# Swaps in a minibinder against a Pedobacter response regulator

The target was a response regulator from Pedobacter.

Target sequence: MGKKILAIDDDIDILSIFQLVLEEDGFEVITSQIGISPEALSLMLPDLILLDINIDGFPKSGVDICTEYKMHKAVEHVPVLLVSSEHNLEMLAASCKANGFLSKPFNITELTNKVKEFVSSEIN

Starting binder: MSAEEIADLLREYVDKAKTDRERLILLRYALRLVPLMGGNPTLAGMVQILIDAYERGEADDADDEEAIAHIKLVIRIYEMKERRRRRRAQQ

Backbone model:
């Protein structure tokens, strides 16, 4: 059973990059151009969330969304990676208790290595 | 050159590039394709990082593999956008 990744970013080209790159590595990628409520997230059961900070047309930032997830008992355990071009991304990730971060632009190997830090498809 | 002509060139040569100069030439064509297909700054930035490494003479064997992968990624995104455009034109 492949690991499930939820990618939240208003930019459809970024979501396409995530799908093309990560599905090649055997992950199932679910995409959303808007934020997902903690309740909906608990029904999706992703193994990892890739989360943009600036989500055009949505009332909450990725920092707010991540904070909300980490305060919600049903989903607080789901790892969150902030993927953004924001200045001070490391500080922003710490502020919302995100599990990690990845700066835009990234290369393909940076993306796949970062994802694999939080989801394992191997049995050793 | 049109977007399709650039894409054709990339498809033909991506697996044939043997030298840093050849890879740099293909990366430059890939970078030109991005705006022609309505691409975005992140995709362009991903390609530009590699161009910068080759231009500075700092590219290594890992960068060579990355160059091929990124050129292919640009081609695949172009193809997805073109399939979507063709479907709309047929309605």
């Amino acid at each position: 059973m492949g690991k499930k990744i939820l990618a939240i970013d208003d930019d459809i080209d970024i979501l396409s990059i995530f799908q093309l790159v990560l599905e090649e590595d055997g992950f199932e990628v679910i995409t959303s151009q808007i934020g997902i409520s903690p309740e909906a997230l608990s029904l999706m059961l992703p193994d990892l969330i890739l989360l943009d900070i600036n989500i055009d047309g949505f009332p909450k930032s990725g920092v707010d969304i991540c904070t909300e997830y980490k305060m919600h008992k049903a989903v607080e355990h789901v790892p969150v990676l902030l993927v953004s071009s924001e200045h001070n991304l490391e500080m922003l990730a710490a502020s919302c208790k995100a599990n990690g971060f990845l700066s835009k632009p990234f290369n393909i190997t940076e993306l796949t290595n970062k994802v694999k830090e939080f989801v394992s498809s191997e049995i050793n | 050159m049109s977007a399709e002509e650039i894409a054709d060139l990339l498809r033909e040569y991506v697996d044939k590039a043997k030298t840093d100069r050849e890879r740099l030439i293909l990366l430059r064509y890939a970078l030109r394709l991005v705006p022609l297909m309505g691409g975005n700054p992140t995709l362009a930035g991903m390609v530009q990082i590699l161009i910068d490494a080759y231009e500075r003479g700092e590219a290594d064997d890992a960068d060579d593999e990355e160059a091929i992968a990124h050129i292919k990624l640009v081609i695949r995104i172009y193809e997805m956008k073109e399939r979507r455009r063709r479907r709309r034109a047929q309605q």

Every structure and binding effect here was computed, not measured.

## Step 1: Ile49 to Asn and Ile77 to Met

Placed in the starting binder, these swaps shifted predicted binding very favorably. On binder helix 4, Ile77 had rested against target Ile17 and Leu20; the longer, flexible Met also reached Asp13 and Ser16. On helix 3, Asn49 only grazed target Pro105, where Ile had packed, while binder Thr42 picked up that contact. Met's wider coverage was a plausible cause, though neither swap was isolated. This design became the baseline, the best so far.

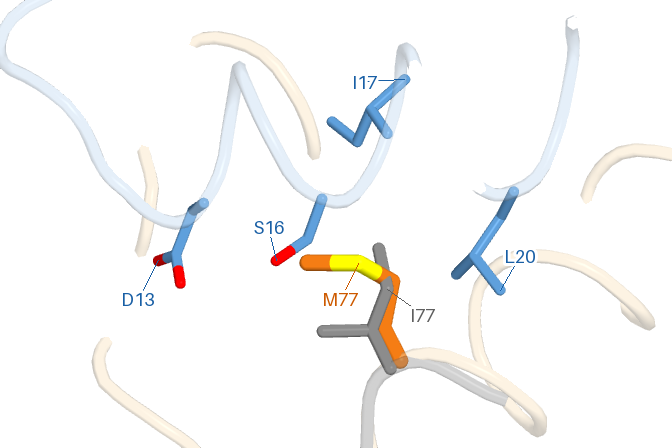
Ile77 to Met beside target Asp13, Ser16, Ile17 and Leu20, with the old side chain gray, the new one orange and target residues blue. Dashes in these pictures mark polar contacts in a single prediction; a bond that most other predictions lack is treated as absent in the text.

## Step 2: Asp20 to Pro and Glu82 to Ser

This mutant left predicted binding about the same. Neither binder position, on helices 2 and 4 respectively, had steady target contact before or after, which probably explained the indifference. The baseline stayed.

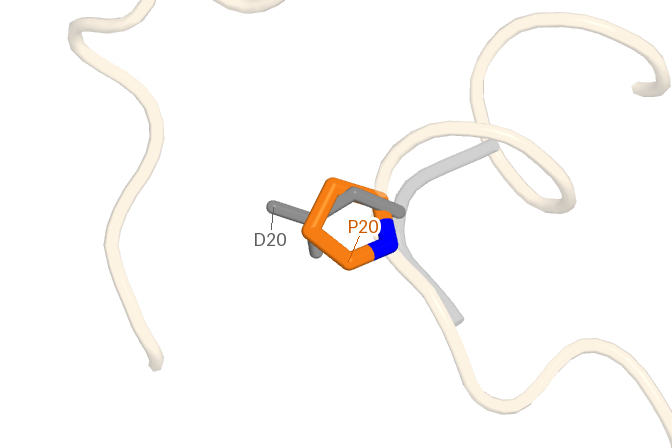
Asp20 to Pro, with no target residue near enough to draw.

## Step 3: Asn40 to Lys and Met77 to Lys

Set against the baseline, this variant was a much weaker predicted binder, with no reliable bound arrangement. Asn40, in a binder loop, had hydrogen-bonded to target Asp11 and leaned on Asp13. Lys77 may have brought a charge too near the greasy target Ile17 and Leu20, but the pair left the blame unresolved.

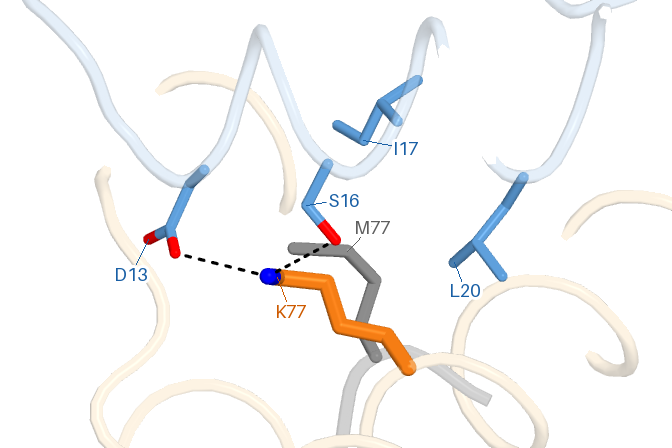
Met77 to Lys near target Asp13, Ser16, Ile17 and Leu20.

## Step 4: His70 to Val and Arg76 to Ala

Put simply, the binder was predicted to stick about as before. On helix 4, Val70 kept contact with target Ile108 but lost His70's hydrogen bond to its backbone and the packing on Asn107. Binder Glu66 took over that bond, perhaps compensating. Ala76 still met target Leu20, without Arg's salt bridge to Glu24. Neither swap was kept.

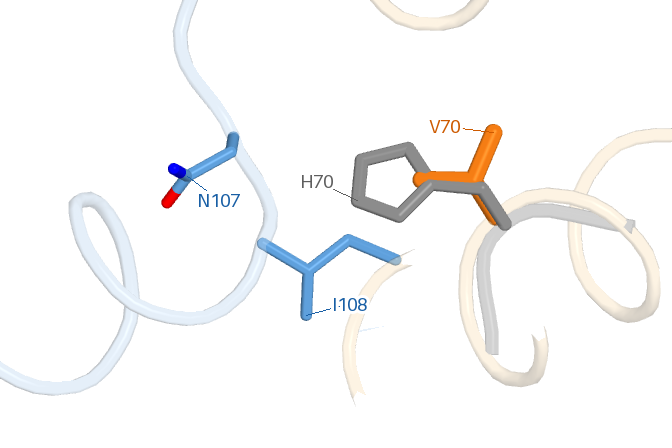
His70 to Val beside target Asn107 and Ile108.

## Step 5: Met46 to Gln and Lys81 to His

These swaps sharply lowered predicted affinity from the baseline, and no dependable complex emerged. Met46 on helix 3 had nestled against target Ile17 and Phe106, while Lys81 on helix 4 had formed a salt bridge with Asp13. A polar amide in an oily patch and the loss of a full positive charge were both plausible costs.

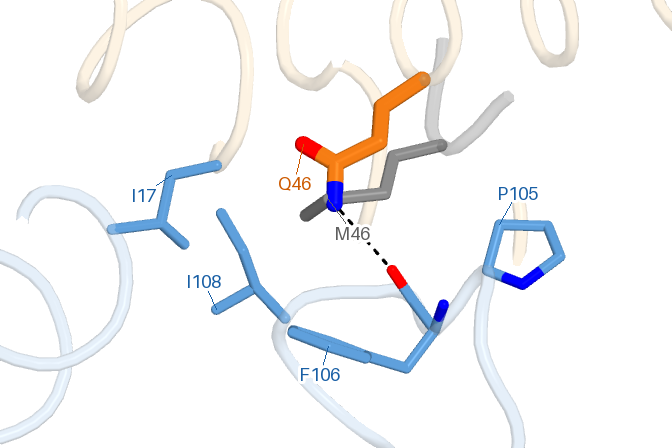
Met46 to Gln near target Ile17, Pro105, Phe106 and Ile108.

## Step 6: Asn40 to Gly and Leu43 to Met

Relative to the baseline, the modelled interaction became weaker. Gly40, lacking a side chain, lost the hydrogen bond to target Asp11 and hardly reached Asp13. On helix 3, Met43 traded Leu's contact with target Ile17 for Asp13, a poorer partner for a nonpolar group. Either could have mattered.

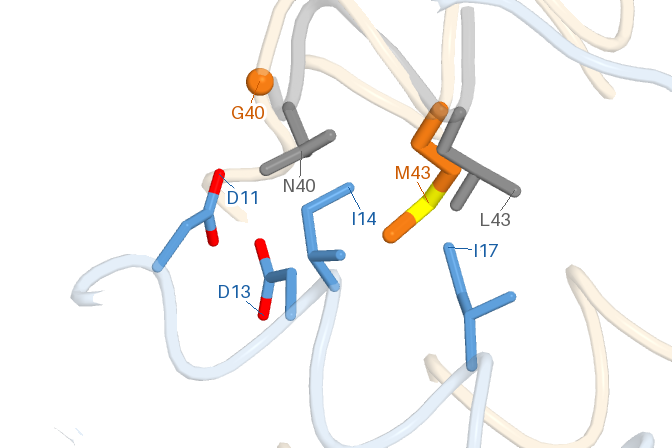
Asn40 to Gly and Leu43 to Met near target Asp11, Asp13, Ile14 and Ile17.

## Step 7: Glu66 to Gln and Ala69 to Asn

These helix 4 swaps left predicted binding roughly where it was. Glu66 had hydrogen-bonded to the side chain and backbone of target Thr109, and Gln kept only the side-chain bond. Asn69, like Ala, just brushed target Ile108. A similarly shaped neutral residue thus seemed tolerable at 66, though the baseline stayed.

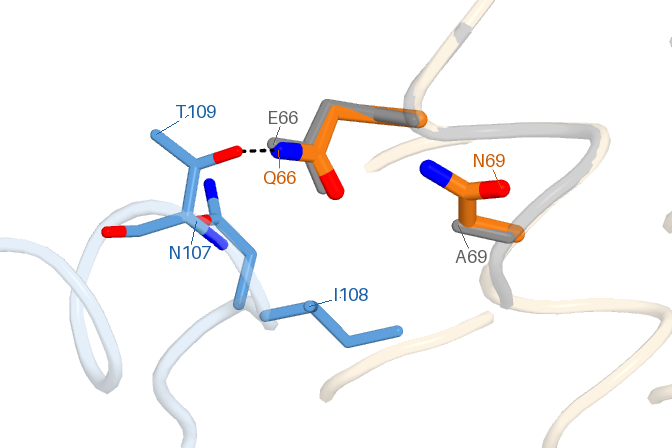
Glu66 to Gln and Ala69 to Asn near target Asn107, Ile108 and Thr109.

## Step 8: Glu66 to Tyr

In this mutant, predicted binding was greatly diminished. Tyr lay against target Thr109 but made none of Glu's hydrogen bonds. The bulky ring probably could not present a polar group where Thr109 needed one.

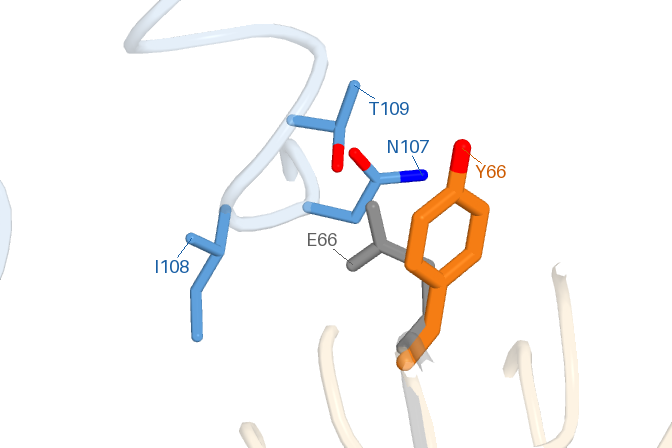
Glu66 to Tyr beside target Asn107, Ile108 and Thr109.

## Step 9: Glu66 to Tyr and Arg76 to His

This variant was a far weaker predicted binder than the baseline, with no trustworthy placement on the target. Arg76 had touched target Leu20 and paired with Glu24, a job the shorter His is less suited to. Since Tyr66 was already costly alone, His76's share remained unclear.

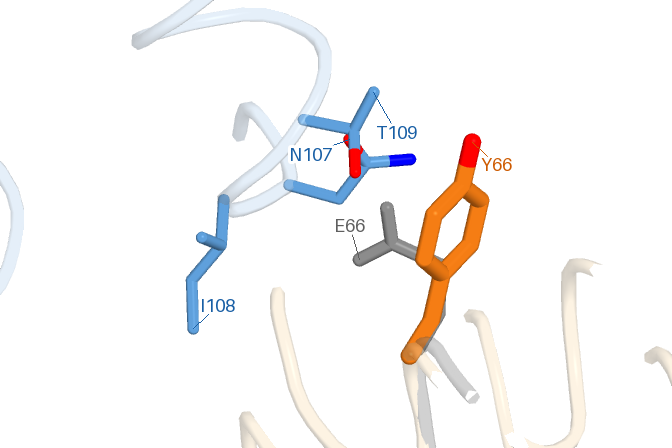
Glu66 to Tyr near target Asn107, Ile108 and Thr109.

## Step 10: Asn40 to Lys

This swap made the binder stick much less tightly in the prediction. Lys touched target Asp11 and made a backbone hydrogen bond with Asp13, but Asn's bond to Asp11 vanished, as did binder Arg84's bond to target Ser16. Despite the acidic neighbors, no salt bridge appeared, suggesting that geometry mattered more than charge. Lys40 alone might therefore have explained step 3.

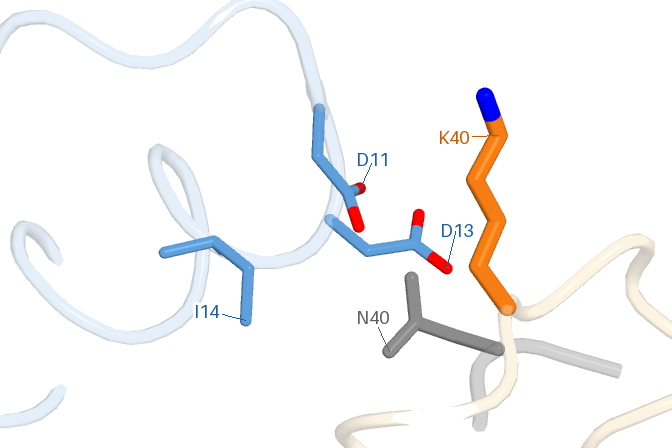
Asn40 to Lys beside target Asp11, Asp13 and Ile14.

## Step 11: Tyr13 to Glu and Met80 to Val

Together, these raised predicted affinity above the baseline. Binder position 13, on helix 1, had no steady target contact either way. Val80 on helix 4 only skimmed target Ser16 and Leu20, where Met had packed. Meanwhile, binder Lys81 settled against target Asp13, and Arg84 gained packing and a backbone hydrogen bond at Ile12. The smaller Val may have let them approach, though it was never tested alone. Both swaps entered the baseline.

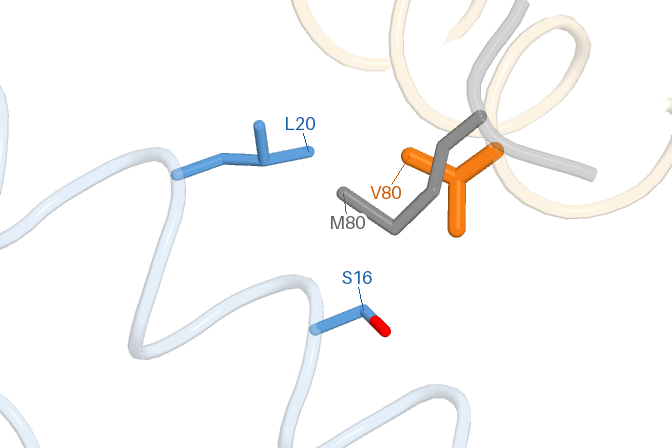
Met80 to Val beside target Ser16 and Leu20.

## Step 12: Arg76 to Tyr and Arg84 to Val

The pair made the modelled interaction far weaker. Tyr76 retained contact with target Leu20. Val84, short and uncharged, lost everything Arg had supplied from helix 4: the salt bridge to target Asp13, hydrogen bonds to Ser16 and the Ile12 backbone, and packing on Ile12. That made Val84 the likelier culprit.

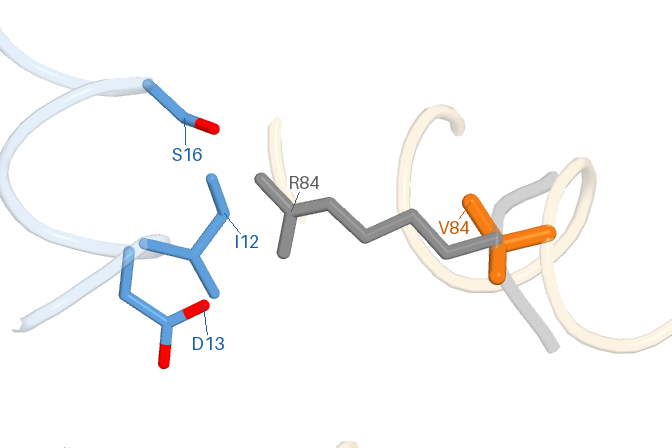
Arg84 to Val near target Ile12, Asp13 and Ser16.

## Step 13: Glu66 to Asn and Leu73 to Ile

Placed in the baseline, these shifted predicted binding unfavorably. The shorter Asn66 kept the hydrogen bonds to target Thr109 but no longer packed against it. Ile73 on helix 4 held target Val21 and Ile108 while losing Leu20, perhaps because it branches closer to the backbone than Leu. Either loss could have contributed.

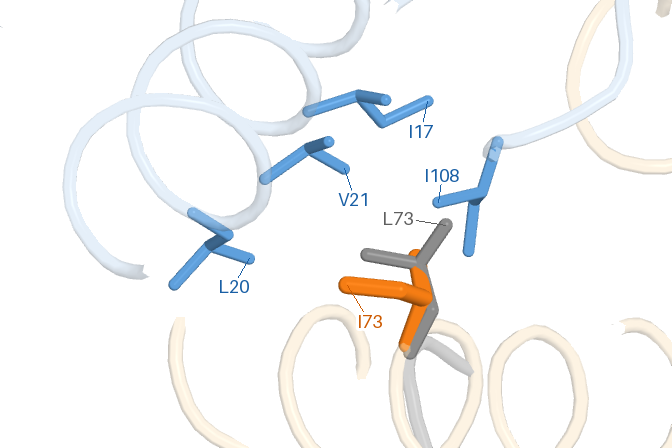
Leu73 to Ile near target Ile17, Leu20, Val21 and Ile108.

## Step 14: His70 to Val and Met77 to Ser

This mutant showed diminished predicted binding. Val70 again kept only target Ile108, with binder Glu66 stepping in. Little Ser77 scarcely reached target Ile17 and Leu20 and gave up Asp13 and Ser16. Because Val70 had been tolerated in step 4, the lost Met packing was the stronger suspect.

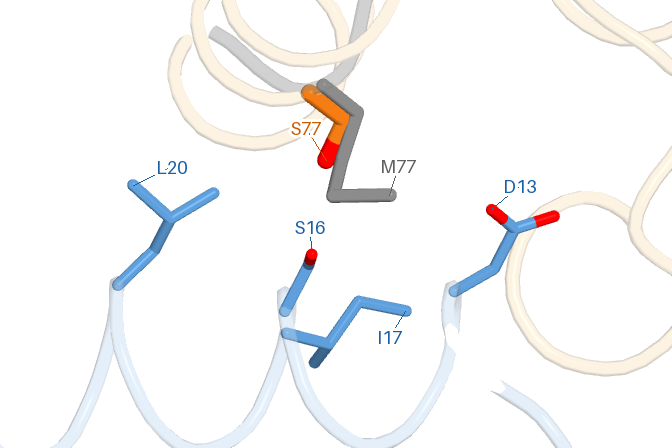
Met77 to Ser near target Asp13, Ser16, Ile17 and Leu20.

## Step 15: Glu66 to Asn and Met77 to Gln

Against the baseline, this variant was a much weaker predicted binder. Asn66 behaved as in step 13. Gln77 hydrogen-bonded to target Ser16 and the Asp13 backbone but abandoned Ile17 and Leu20, and binder Asn40 lost its hold on Asp11 and Asp13. The new polar bonds apparently could not make up for those losses.

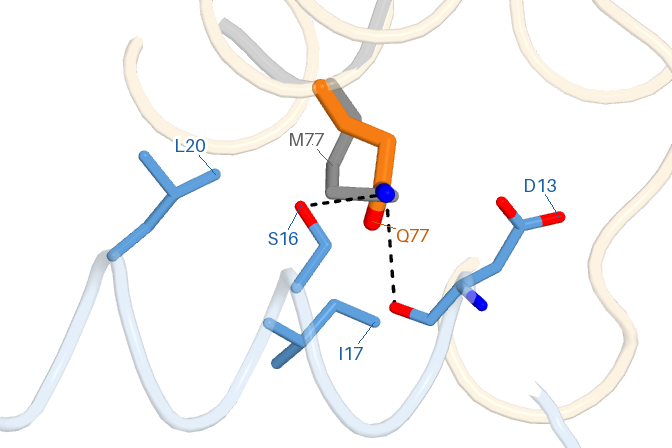
Met77 to Gln beside target Asp13, Ser16, Ile17 and Leu20.

## Step 16: His70 to Thr

With this swap, the binder was predicted to stick more tightly. Thr only grazed target Ile108, giving up His's packing and backbone hydrogen bond. Binder Glu66 inherited that bond and the Asn107 contact, while Thr42 gained target Phe106 and Met46 lost Ile17. A smaller residue may have made room for Glu66, but Val70 had allowed a similar shift without a gain in its pairings, so contacts explained this only partly. Thr70 joined the baseline.

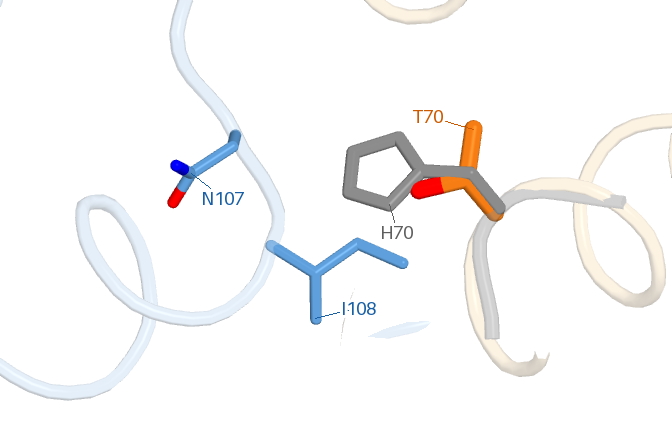
His70 to Thr beside target Asn107 and Ile108.

## Step 17: Met46 to Gln

This swap dropped predicted affinity far below the baseline, leaving no credible bound structure. Met46 had rested on target Phe106, and the similarly sized but polar Gln presumably suited that ring poorly. This could also have accounted for step 5.

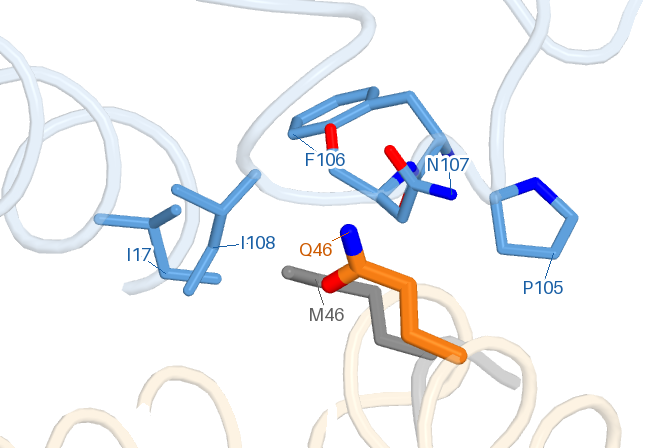
Met46 to Gln, laid onto the earlier design's pose, near target Ile17, Pro105, Phe106, Asn107 and Ile108.

## Step 18: Asn49 to Ser

Relative to the baseline, the predicted interaction was weaker. Ser lost Asn's faint touch on target Pro105, while binder Thr42 lost target Lys104 and Met46 gained Asn107. These small changes did not clearly explain the result.

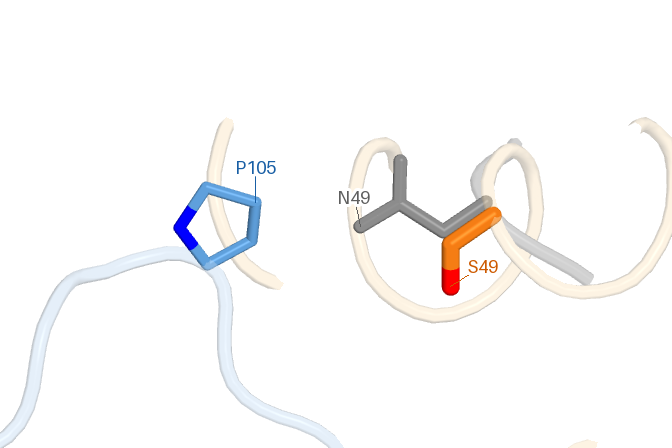
Asn49 to Ser near target Pro105.

## Step 19: Glu66 to Tyr and Met77 to Glu

These swaps shifted predicted binding very unfavorably, and no convincing complex formed. Tyr66, already costly alone, removed the Glu that engaged target Asn107, Ile108 and Thr109. Glu77 may have added to the damage by bringing a negative charge near target Asp13 and the nonpolar Ile17 and Leu20.

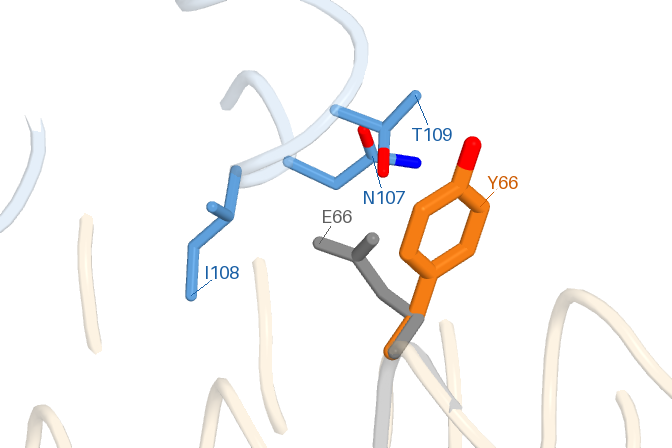
Glu66 to Tyr, laid onto the earlier design's pose, near target Asn107, Ile108 and Thr109.

## The final design and what the target wanted

The best design came from step 16 and was predicted to bind far better than the start, with a confidently modelled interface. It carried Tyr13 to Glu, Ile49 to Asn, His70 to Thr, Ile77 to Met and Met80 to Val.

Final binder: MSAEEIADLLREEVDKAKTDRERLILLRYALRLVPLMGGNPTLAGMVQNLIDAYERGEADDADDEEAIATIKLVIRMYEVKERRRRRRAQQ

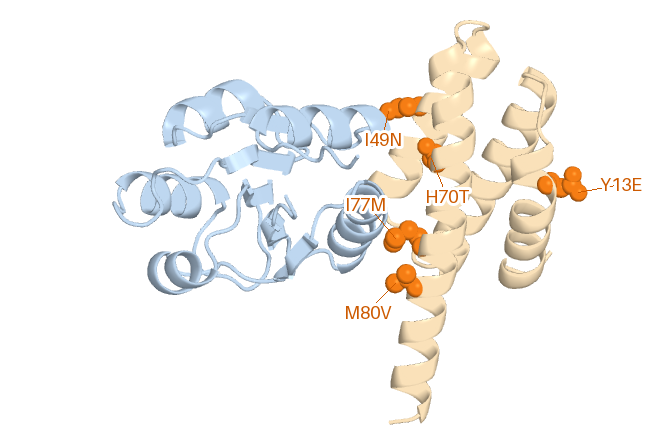
The final complex, with the target pale blue, the binder pale orange and side chains that differ from the start as orange spheres.

The predictions favored a nonpolar center: binder Leu43 on target Ile17, Met46 on Phe106, Leu73 on Leu20, Val21 and Ile108, and Met77 across Asp13, Ser16, Ile17 and Leu20. Binder Thr42 added packing on target Ile14 and Lys104 through Phe106.

Around that center, they favored well-fitted polar groups: binder Asn40 for target Asp11, Glu66 for Thr109 and the Ile108 backbone, and long, positive Lys81 and Arg84 for Asp13. Binder Arg76's salt bridge to target Glu24 seemed more dispensable. Thr was preferred over His at binder position 70, and Asn over Ser at 49.

The clearest things to avoid in the binder were Lys40, Gln46 and Tyr66, each heavily disfavored alone. Polar or charged residues at 77 and Val at 84 also looked unfavorable, though that evidence came only from paired swaps.